# Editing a nanobody against a UspA family protein

The target is a nucleotide-binding universal stress UspA family protein from the Rhizobium/Agrobacterium group.

Target sequence: MYKRIIAAVDIAKMDRAKRILCRADALADEDGEVIVMSVIEDVPGYLVADLAQDYVDRAIMTAEKKLEELCAKTGIRAVVEVRAGKCASAILTVAGERDADLIVLGSHVPDISNYFLGANADRIVRHARCSVLIDRH

Starting nanobody, numbered sequentially rather than by an antibody scheme: QVQLVESGGGLVQAGGSLRLSCAASRSISRISLMGWYRQAPGKQRELVADITSVGFADYADSVKGRFTIARDNAKNTAYLQMNSLKPEDTAVYYCNALLSKSSEADLWGQGTQVTVSS

Predicted complex (target, then binder):
């Protein structure tokens, strides 16, 4: 059982996010903390600097609301964390800041093959200082 | 060890209905997520529907509007009502459960055959 788990999810795929969060809750100690997080990577390249920041701020607020709804819909108490930037780097940074002992990820590879990791999952597995679980269901 | 037991499968004509049940073999403290996957011959297993402990359900696009999942938390039992069945729904249906705050892996049923004839 783990004490502090990062459940890293993609808010574009809330059905998968639900399963990842439920997986993290299953693996947490009775008093363990689950941190459900997502990363805002995509900023339209045509936006100028001030509009790009406003876009990021709004995207963060939207993601936070979606993750709060996910916690409510699952009945799972989790800390919500949303970051902007490179996905793997942000997840590794939060894992270090929160002293996480497990990172739970979804696979970016189609379920049929499951023999390749997505680029972010690969980077996280190679650089994490804690255990990493890839939820392929 | 806890196991999931499915029932309610069988042979039905297209347009018909079946109701699957999935129950834990013994009492367990909490199941955070229950649901069904299905696997047709030569295809990979796919999620059909699942439901959280607070009653929030999700469905595969191929079954939305035809299937309804429900859950009785007191009995650790989930039900899948399958209406307007199509030959494409023919598969082995597997129940799955995630236990909250447990060192155990997913619980899986042995599967129940659903066959929809045209």
């Amino acid at each position: 059982m783990y004490k502090r788990i990062i459940a890293a999810v993609d808010i574009a795929k809330m059905d998968r996010a639900k399963r990842i969060l439920c997986r993290a809750d299953a693996l947490a100690d009775e008093d363990g903390e689950v941190i459900v997080m997502s990363v805002i990577e995509d900023v339209p390249g045509y936006l100028v600097a001030d509009l790009a920041q406003d876009y990021v701020d709004r995207a963060i607020m939207t993601a936070e609301k979606k993750l709060e709804e996910l916690c409510a819909k699952t009945g799972i108490r989790a800390v919500v964390e949303v970051r902007a930037g490179k996905c793997a780097s942000a997840i590794l940074t939060v894992a270090g800041e929160r002293d996480a002992d497990l990172i739970v990820l979804g696979s970016h590879v189609p379920d049929i093959s499951n023999y390749f990791l997505g680029a972010n999952a690969d980077r996280i597995v190679r650089h994490a200082r804690c255990s990493v679980l890839i939820d392929r269901h | 060890q806890v196991q999931l037991v499915e029932s309610g499968g069988g042979l039905v004509q297209a347009g018909g209905s079946l109701r699957l049940s999935c129950a834990a073999s013994r009492s367990i403290s909490r199941i955070s997520l229950m649901g069904w996957y299905r696997q047709a011959p030569g295809k990979q297993r796919e999620l059909v529907a699942d439901i959280t402990s607070v009653g929030f359900a999700d469905y595969a696009d191929s079954v939305k509007g035809r299937f309804t999942i429900a859950r009785d938390n007191a009995k650790n039992t989930a039900y899948l009502q399958m209406n307007s069945l199509k030959p494409e729904d023919t598969a082995v249906y597997y129940c799955n459960a995630l236990l909250s705050k447990s060192s155990e892996a997913d619980l899986w049923g042995q599967g129940t055959q659903v066959t929809v004839s045209s």

All structures and binding effects here are computed predictions, which only experiments could confirm.

## The binder's loops and the target's N-terminal region

Trial 1. The R30→H/S32→T/L98→I variant shows essentially unchanged predicted binding, so the starting design remains the reference, the running best on which each trial builds. In CDR1, binder S32 only grazes target C22 and D25, whereas threonine, with its extra methyl group, rests against target C22 and I76. In CDR3, I98 adds target R19 to leucine's contacts with C22 and R23. Binder position 30 has no stable partner either way.

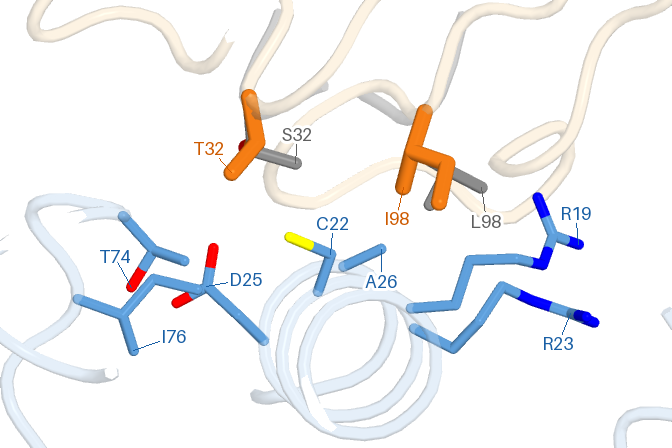
L98→I and S32→T near target R19, C22, R23 and I76, with old side chains gray, new ones orange and target residues blue. Only one of the repeated predictions is pictured each time, with dashes for its possible hydrogen bonds; the text goes by what most predictions agree on, which may be fewer bonds.

Trial 2. S103→P is a probable improvement in predicted binding, and it enters the reference. This CDR3 position loosens its contact with target M1, but binder K101 gains a backbone hydrogen bond with target A26, and binder D106 settles against target R23. Proline restricts the backbone, so it may help by shaping the loop for its neighbors.

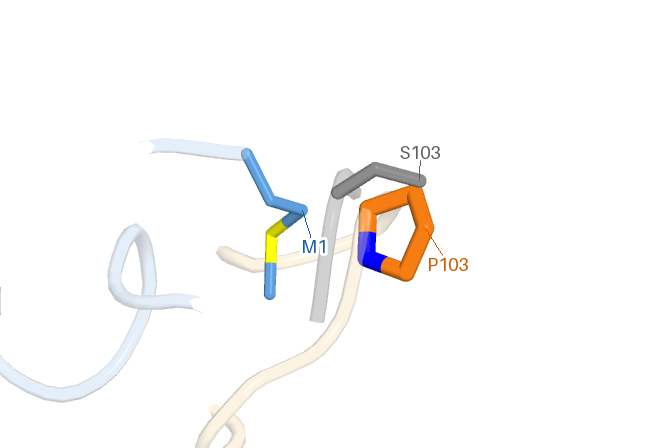
S103→P beside target M1.

Trial 3. If you make S32→L/V54→I, predicted binding drops sharply. Binder L32 reaches target C22, D25 and A26, while in CDR2, I54 keeps valine's contact with target K73 but loses T74. The hydrogen bond from binder S100 to target D25 also disappears. Both side chains grow and may crowd the interface, though their effects cannot be separated.

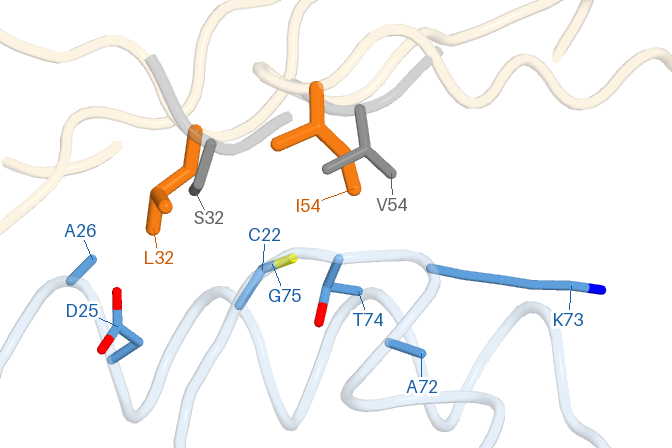
V54→I and S32→L with target C22, D25, A26, K73 and T74.

Trial 4. The L98→Y variant shows about the same modelled binding as the reference. Binder L98, which now lies against target R19 and C22, gives way to a ring lying against C22 and R23. Binder Y37 and N96 lose their hydrogen bonds to target R19. There seems to be room for an aromatic ring, whose packing may offset those losses.

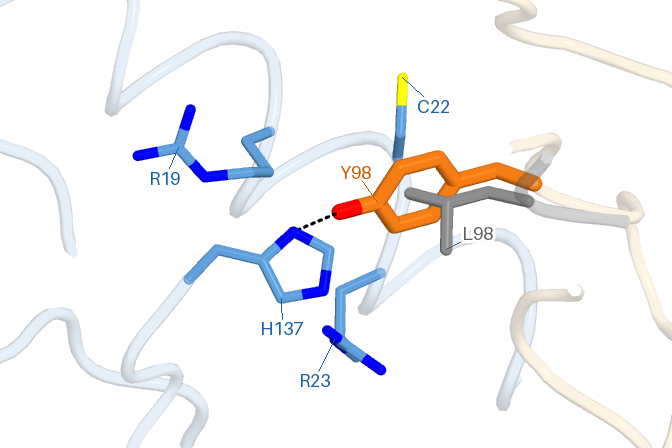
L98→Y among target R19, C22, R23 and H137.

Trial 5. For S32→A/F56→H/L98→F, the prediction is a probable impairment. Binder F98 spans target R19, C22 and R23, but binder N96 loses its hydrogen bond to R19. Binder A32 touches the target as lightly as serine does, and H56 in CDR2 keeps phenylalanine's contact with target K73. The lost bond may contribute, but trial 4 loses it without a net cost, so the contacts leave this result unexplained.

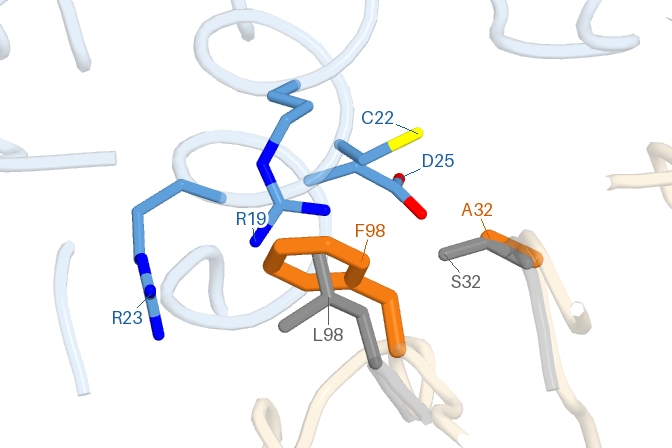
L98→F and S32→A with target R19, C22, R23 and D25.

## The charged helix around target C22

Trial 6. If you make D50→T/K101→I, computed binding falls steeply. In the reference, D50 in CDR2 forms a salt bridge with target K18. K101 in CDR3 forms another with target D25, bonds through its backbone to D25 and A26, and leans on E30. The variant cannot be placed reliably on the target, so its contacts are unknown. Removing complementary charges from both loops is a plausible cause.

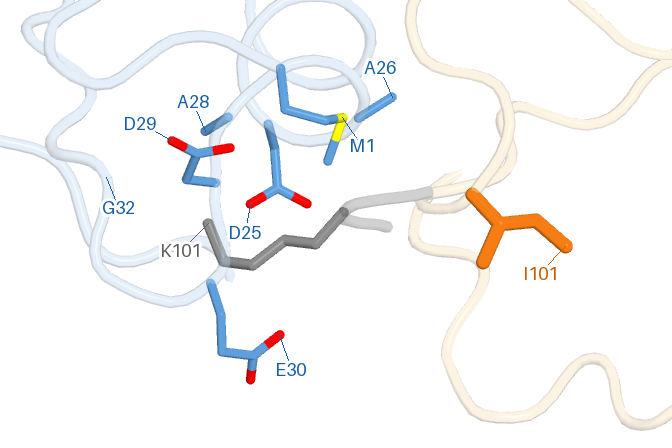
K101→I, with the variant overlaid on the reference pose, near target D25, A26, D29 and E30.

Trial 7. The S32→A/L98→F/L99→P variant shows improved predicted binding, and all three edits are carried forward. Binder A32 now nestles against target C22 and I76, a nonpolar patch suited to a methyl group, while F98 extends leucine's coverage to target R23. Binder P99, like the leucine before it, only brushes target A26.

The charge pairs also rearrange. Binder R30 takes up a salt bridge with target D25, which binder S100 and K101 release, and K101 pairs with target E30 instead. Binder A105 gains contact with target L27. Trial 5 shares two of these edits without this rearrangement, so P99 may be reshaping CDR3, although the variants also differ at binder position 56.

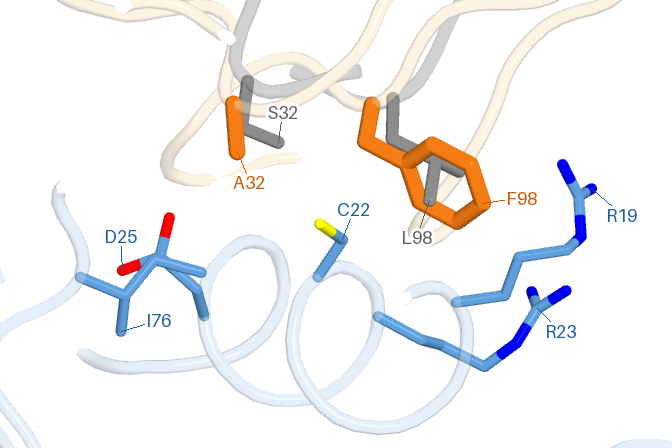
L98→F and S32→A with target R19, C22, R23, D25 and I76.

Trial 8. F98→Y is a probable wash for predicted binding, and the reference keeps phenylalanine. Tyrosine holds on to target C22 and R23 but no longer lies against R19. Its added hydroxyl group brings no evident benefit.

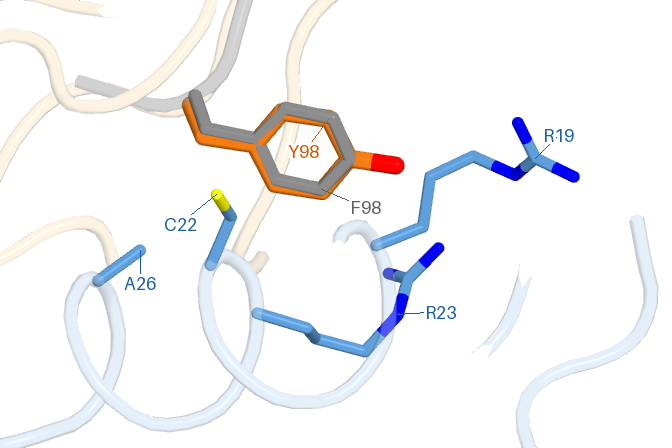
F98→Y beside target R19, C22, R23 and A26.

Trial 9. If you make R30→M/D58→S/S102→M, binding is expected to go far down. Uncharged M30 cannot keep arginine's salt bridge to target D25, and binder K101 switches back from target E30 to D25. In CDR2, S58 offers target K18 a hydrogen bond in place of a salt bridge. Binder M102 preserves the backbone bond with target A26. Lost charge pairing could explain the drop, as could the added bulk at 102.

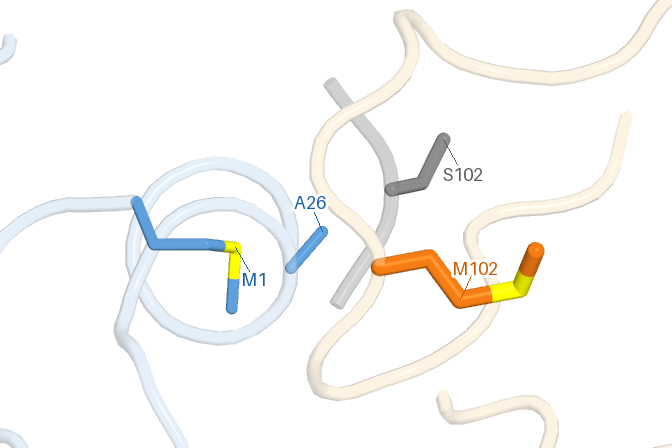
S102→M near target M1 and A26.

Trial 10. The A32→G/L33→M/N96→S variant shows greatly reduced predicted binding. Glycine removes the methyl group that meets target C22 and I76, and the shorter S96 in CDR3 loses asparagine's hydrogen bond to target R19. M33 in CDR1 covers target K18 and C22 much as leucine does. The contacts that binder R30, K101 and A105 gain in trial 7 also vanish, suggesting that the disturbance spreads beyond the edited sites.

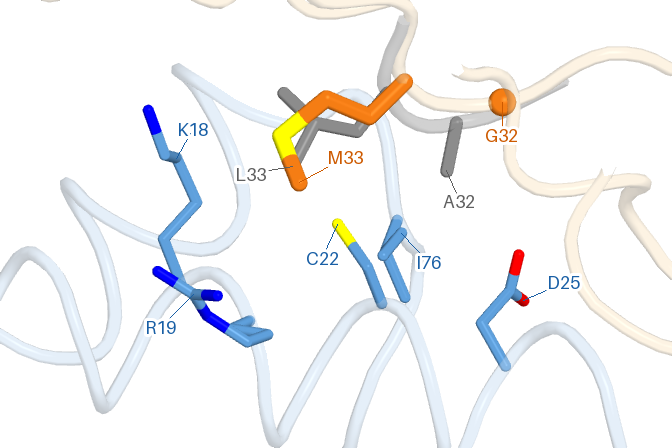
L33→M and A32→G with target K18, R19, C22 and I76.

## The CDR3 tip and the CDR2 flank

Trial 11. S100→R/S102→G/D106→E is a probable impairment of modelled binding. Binder R100 gains a salt bridge with target D25, where serine only skims A26. Binder E106 keeps aspartate's salt bridges to target R19 and R23 and adds packing against R23. Binder G102, however, loses the backbone hydrogen bond with target A26. Glycine's flexibility may loosen the loop enough to outweigh the new contacts, but no edit is isolated here.

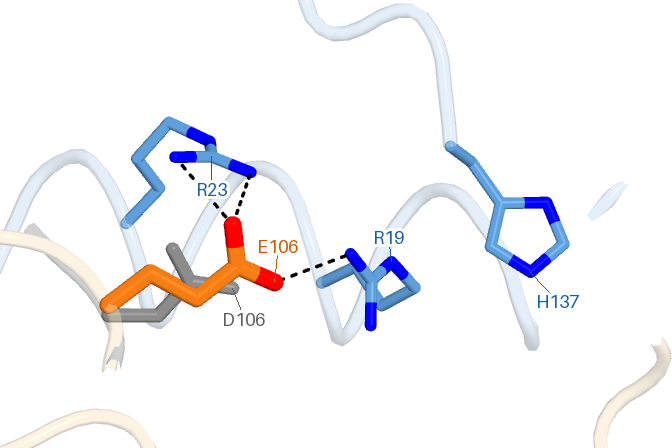
D106→E with target R19, R23 and H137.

Trial 12. If you make N96→G/S102→Q, predicted binding goes down heavily. The edited residues normally hydrogen-bond to the target, N96 to R19 and S102 to the backbone of A26. No dependable arrangement emerges for the variant, so we can only reason from chemistry: glycine has no side chain to offer arginine, and glutamine may be too large for the loop tip.

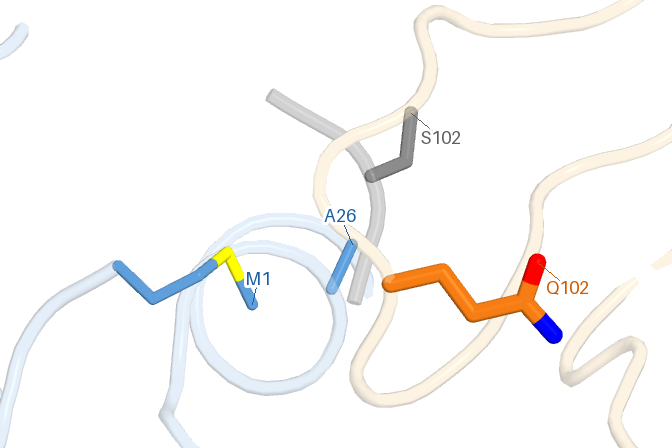
S102→Q near target M1 and A26.

Trial 13. The F56→H variant shows little change in predicted binding, and F56 stays. Either ring lies against target K73, presumably offering a flat face to lysine's long side chain. This makes H56 a less likely cause of the loss in trial 5, and indirectly supports a role for P99 in trial 7.

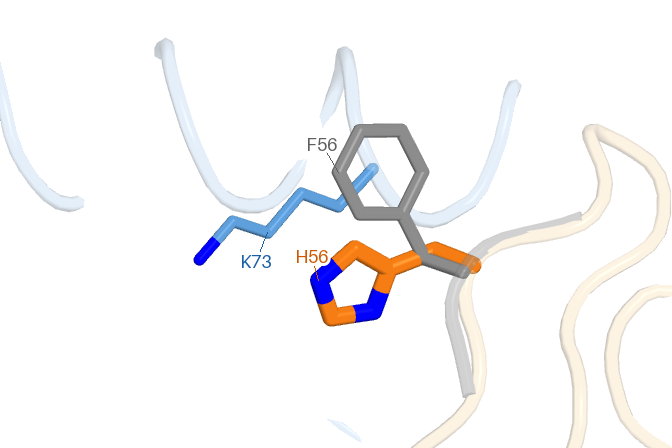
F56→H beside target K73.

Trial 14. For S102→L, the prediction is a probable impairment, and a large one. Serine's backbone hydrogen bond with target A26 is lost, and leucine makes only glancing contact with target M1 and A26. Because the edit stands alone, the effect belongs to this position. A bulky side chain may fit the turn poorly, consistent with the methionine and glutamine variants. The bond itself may not be the whole explanation, since M102 retains it.

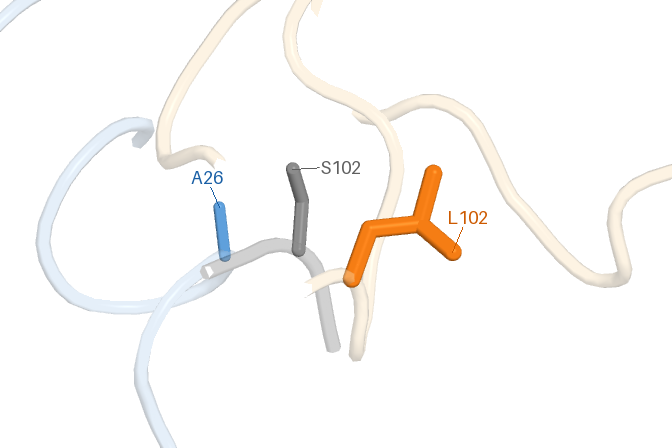
S102→L beside target A26.

## Contacts from target R19 to E30

Trial 15. If you make R30→N/A32→S/F98→L, computed binding falls a long way. Binder N30 gives up the salt bridge to target D25, S32 loses the snug fit against target C22 and I76, and L98 covers target C22 and R23 without R19. Binder S53 also loses its hydrogen bond to the backbone of target T74. P99 is still present, so that proline cannot sustain the predicted gain of trial 7 through these changes.

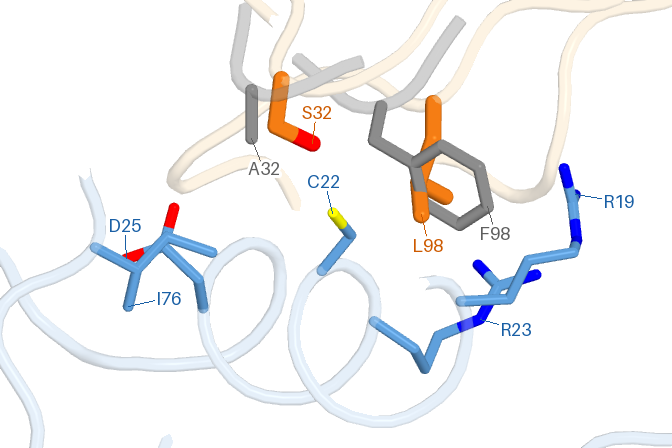
F98→L and A32→S with target R19, C22, R23, D25 and I76.

Trial 16. The K101→Q/D106→E variant shows improved predicted binding and becomes the reference. Binder Q101 forgoes the salt bridge with target E30, yet still rests against it and keeps the backbone bond with target A26. Binder E106, one methylene longer than aspartate, keeps the salt bridges to target R19 and R23 while adding packing against R23. That reach may help, but E106 also appears in the unfavorable trial 11, so the credit belongs to the pair.

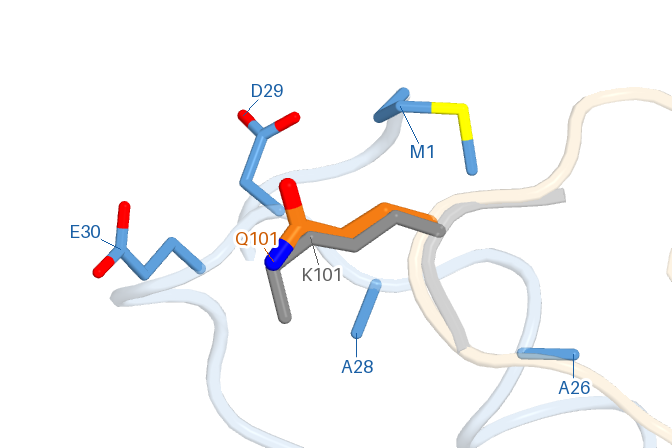
K101→Q near target A26, A28, D29 and E30.

Trial 17. F98→L/A105→P is a probable and severe impairment of predicted binding. Binder L98 retains only target C22 from phenylalanine's span of R19, C22 and R23. Binder P105 keeps alanine's contact with target L27 but loses R23. Binder E106 also stops packing against R23, and binder A32 parts from target I76. Together, the edits appear to strip away much of the packing around target R23.

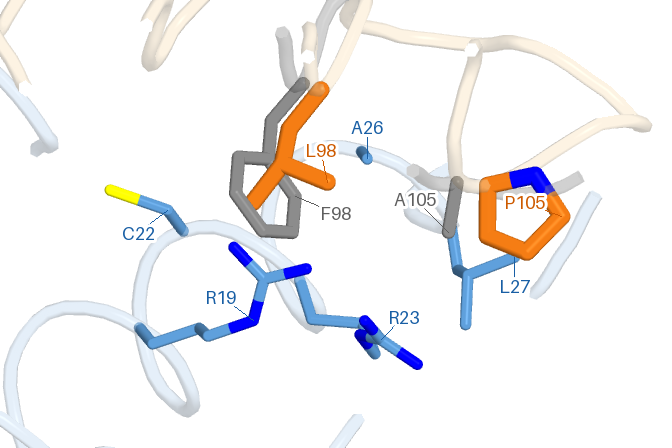
F98→L and A105→P with target R19, C22, R23 and L27.

## The interface as a whole

The best design overall comes from trial 16. It carries S32→A/L98→F/L99→P/K101→Q/S103→P/D106→E, has a confidently modelled interface, and is predicted to bind far better than the starting nanobody.

Final sequence: QVQLVESGGGLVQAGGSLRLSCAASRSISRIALMGWYRQAPGKQRELVADITSVGFADYADSVKGRFTIARDNAKNTAYLQMNSLKPEDTAVYYCNAFPSQSPEAELWGQGTQVTVSS

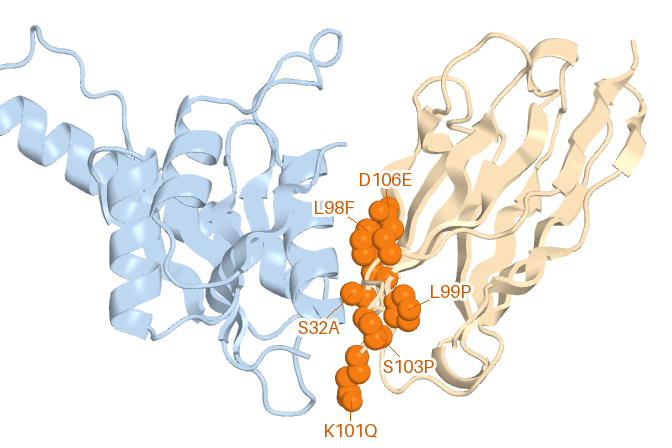
The whole final complex, with the target pale blue, the binder pale orange and side chains that differ from the start as orange spheres.

The predictions favor a binder that complements the charges along the target's helix. Binder D50 and D58 pair with target K18, binder E106 with target R19 and R23, and binder R30 with target D25. Binder Y37 and N96 supply hydrogen bonds to target R19.

Between these charges, the favored design covers target C22 with a small A32, an aliphatic L33 and an aromatic residue at 98, where phenylalanine and tyrosine do about equally well. Binder A105 fits against target R23 and L27. On the flank, binder T52, S53 and V54 hold the target's K73–T74 segment through hydrogen bonds and packing, helped by either phenylalanine or histidine at 56.

At the CDR3 tip, the predictions favor backbone bonds from binder 101 and 102 to target A26, with serine at 102, proline at 103 and probably proline at 99. Neutral glutamine serves at 101 when paired with E106.

The clearest edit to avoid is leucine at binder 102. Combined edits also argue, less specifically, against removing the charges facing target K18 and D25, shortening binder N96, placing glycine or leucine at binder 32, and thinning the packing around target R23.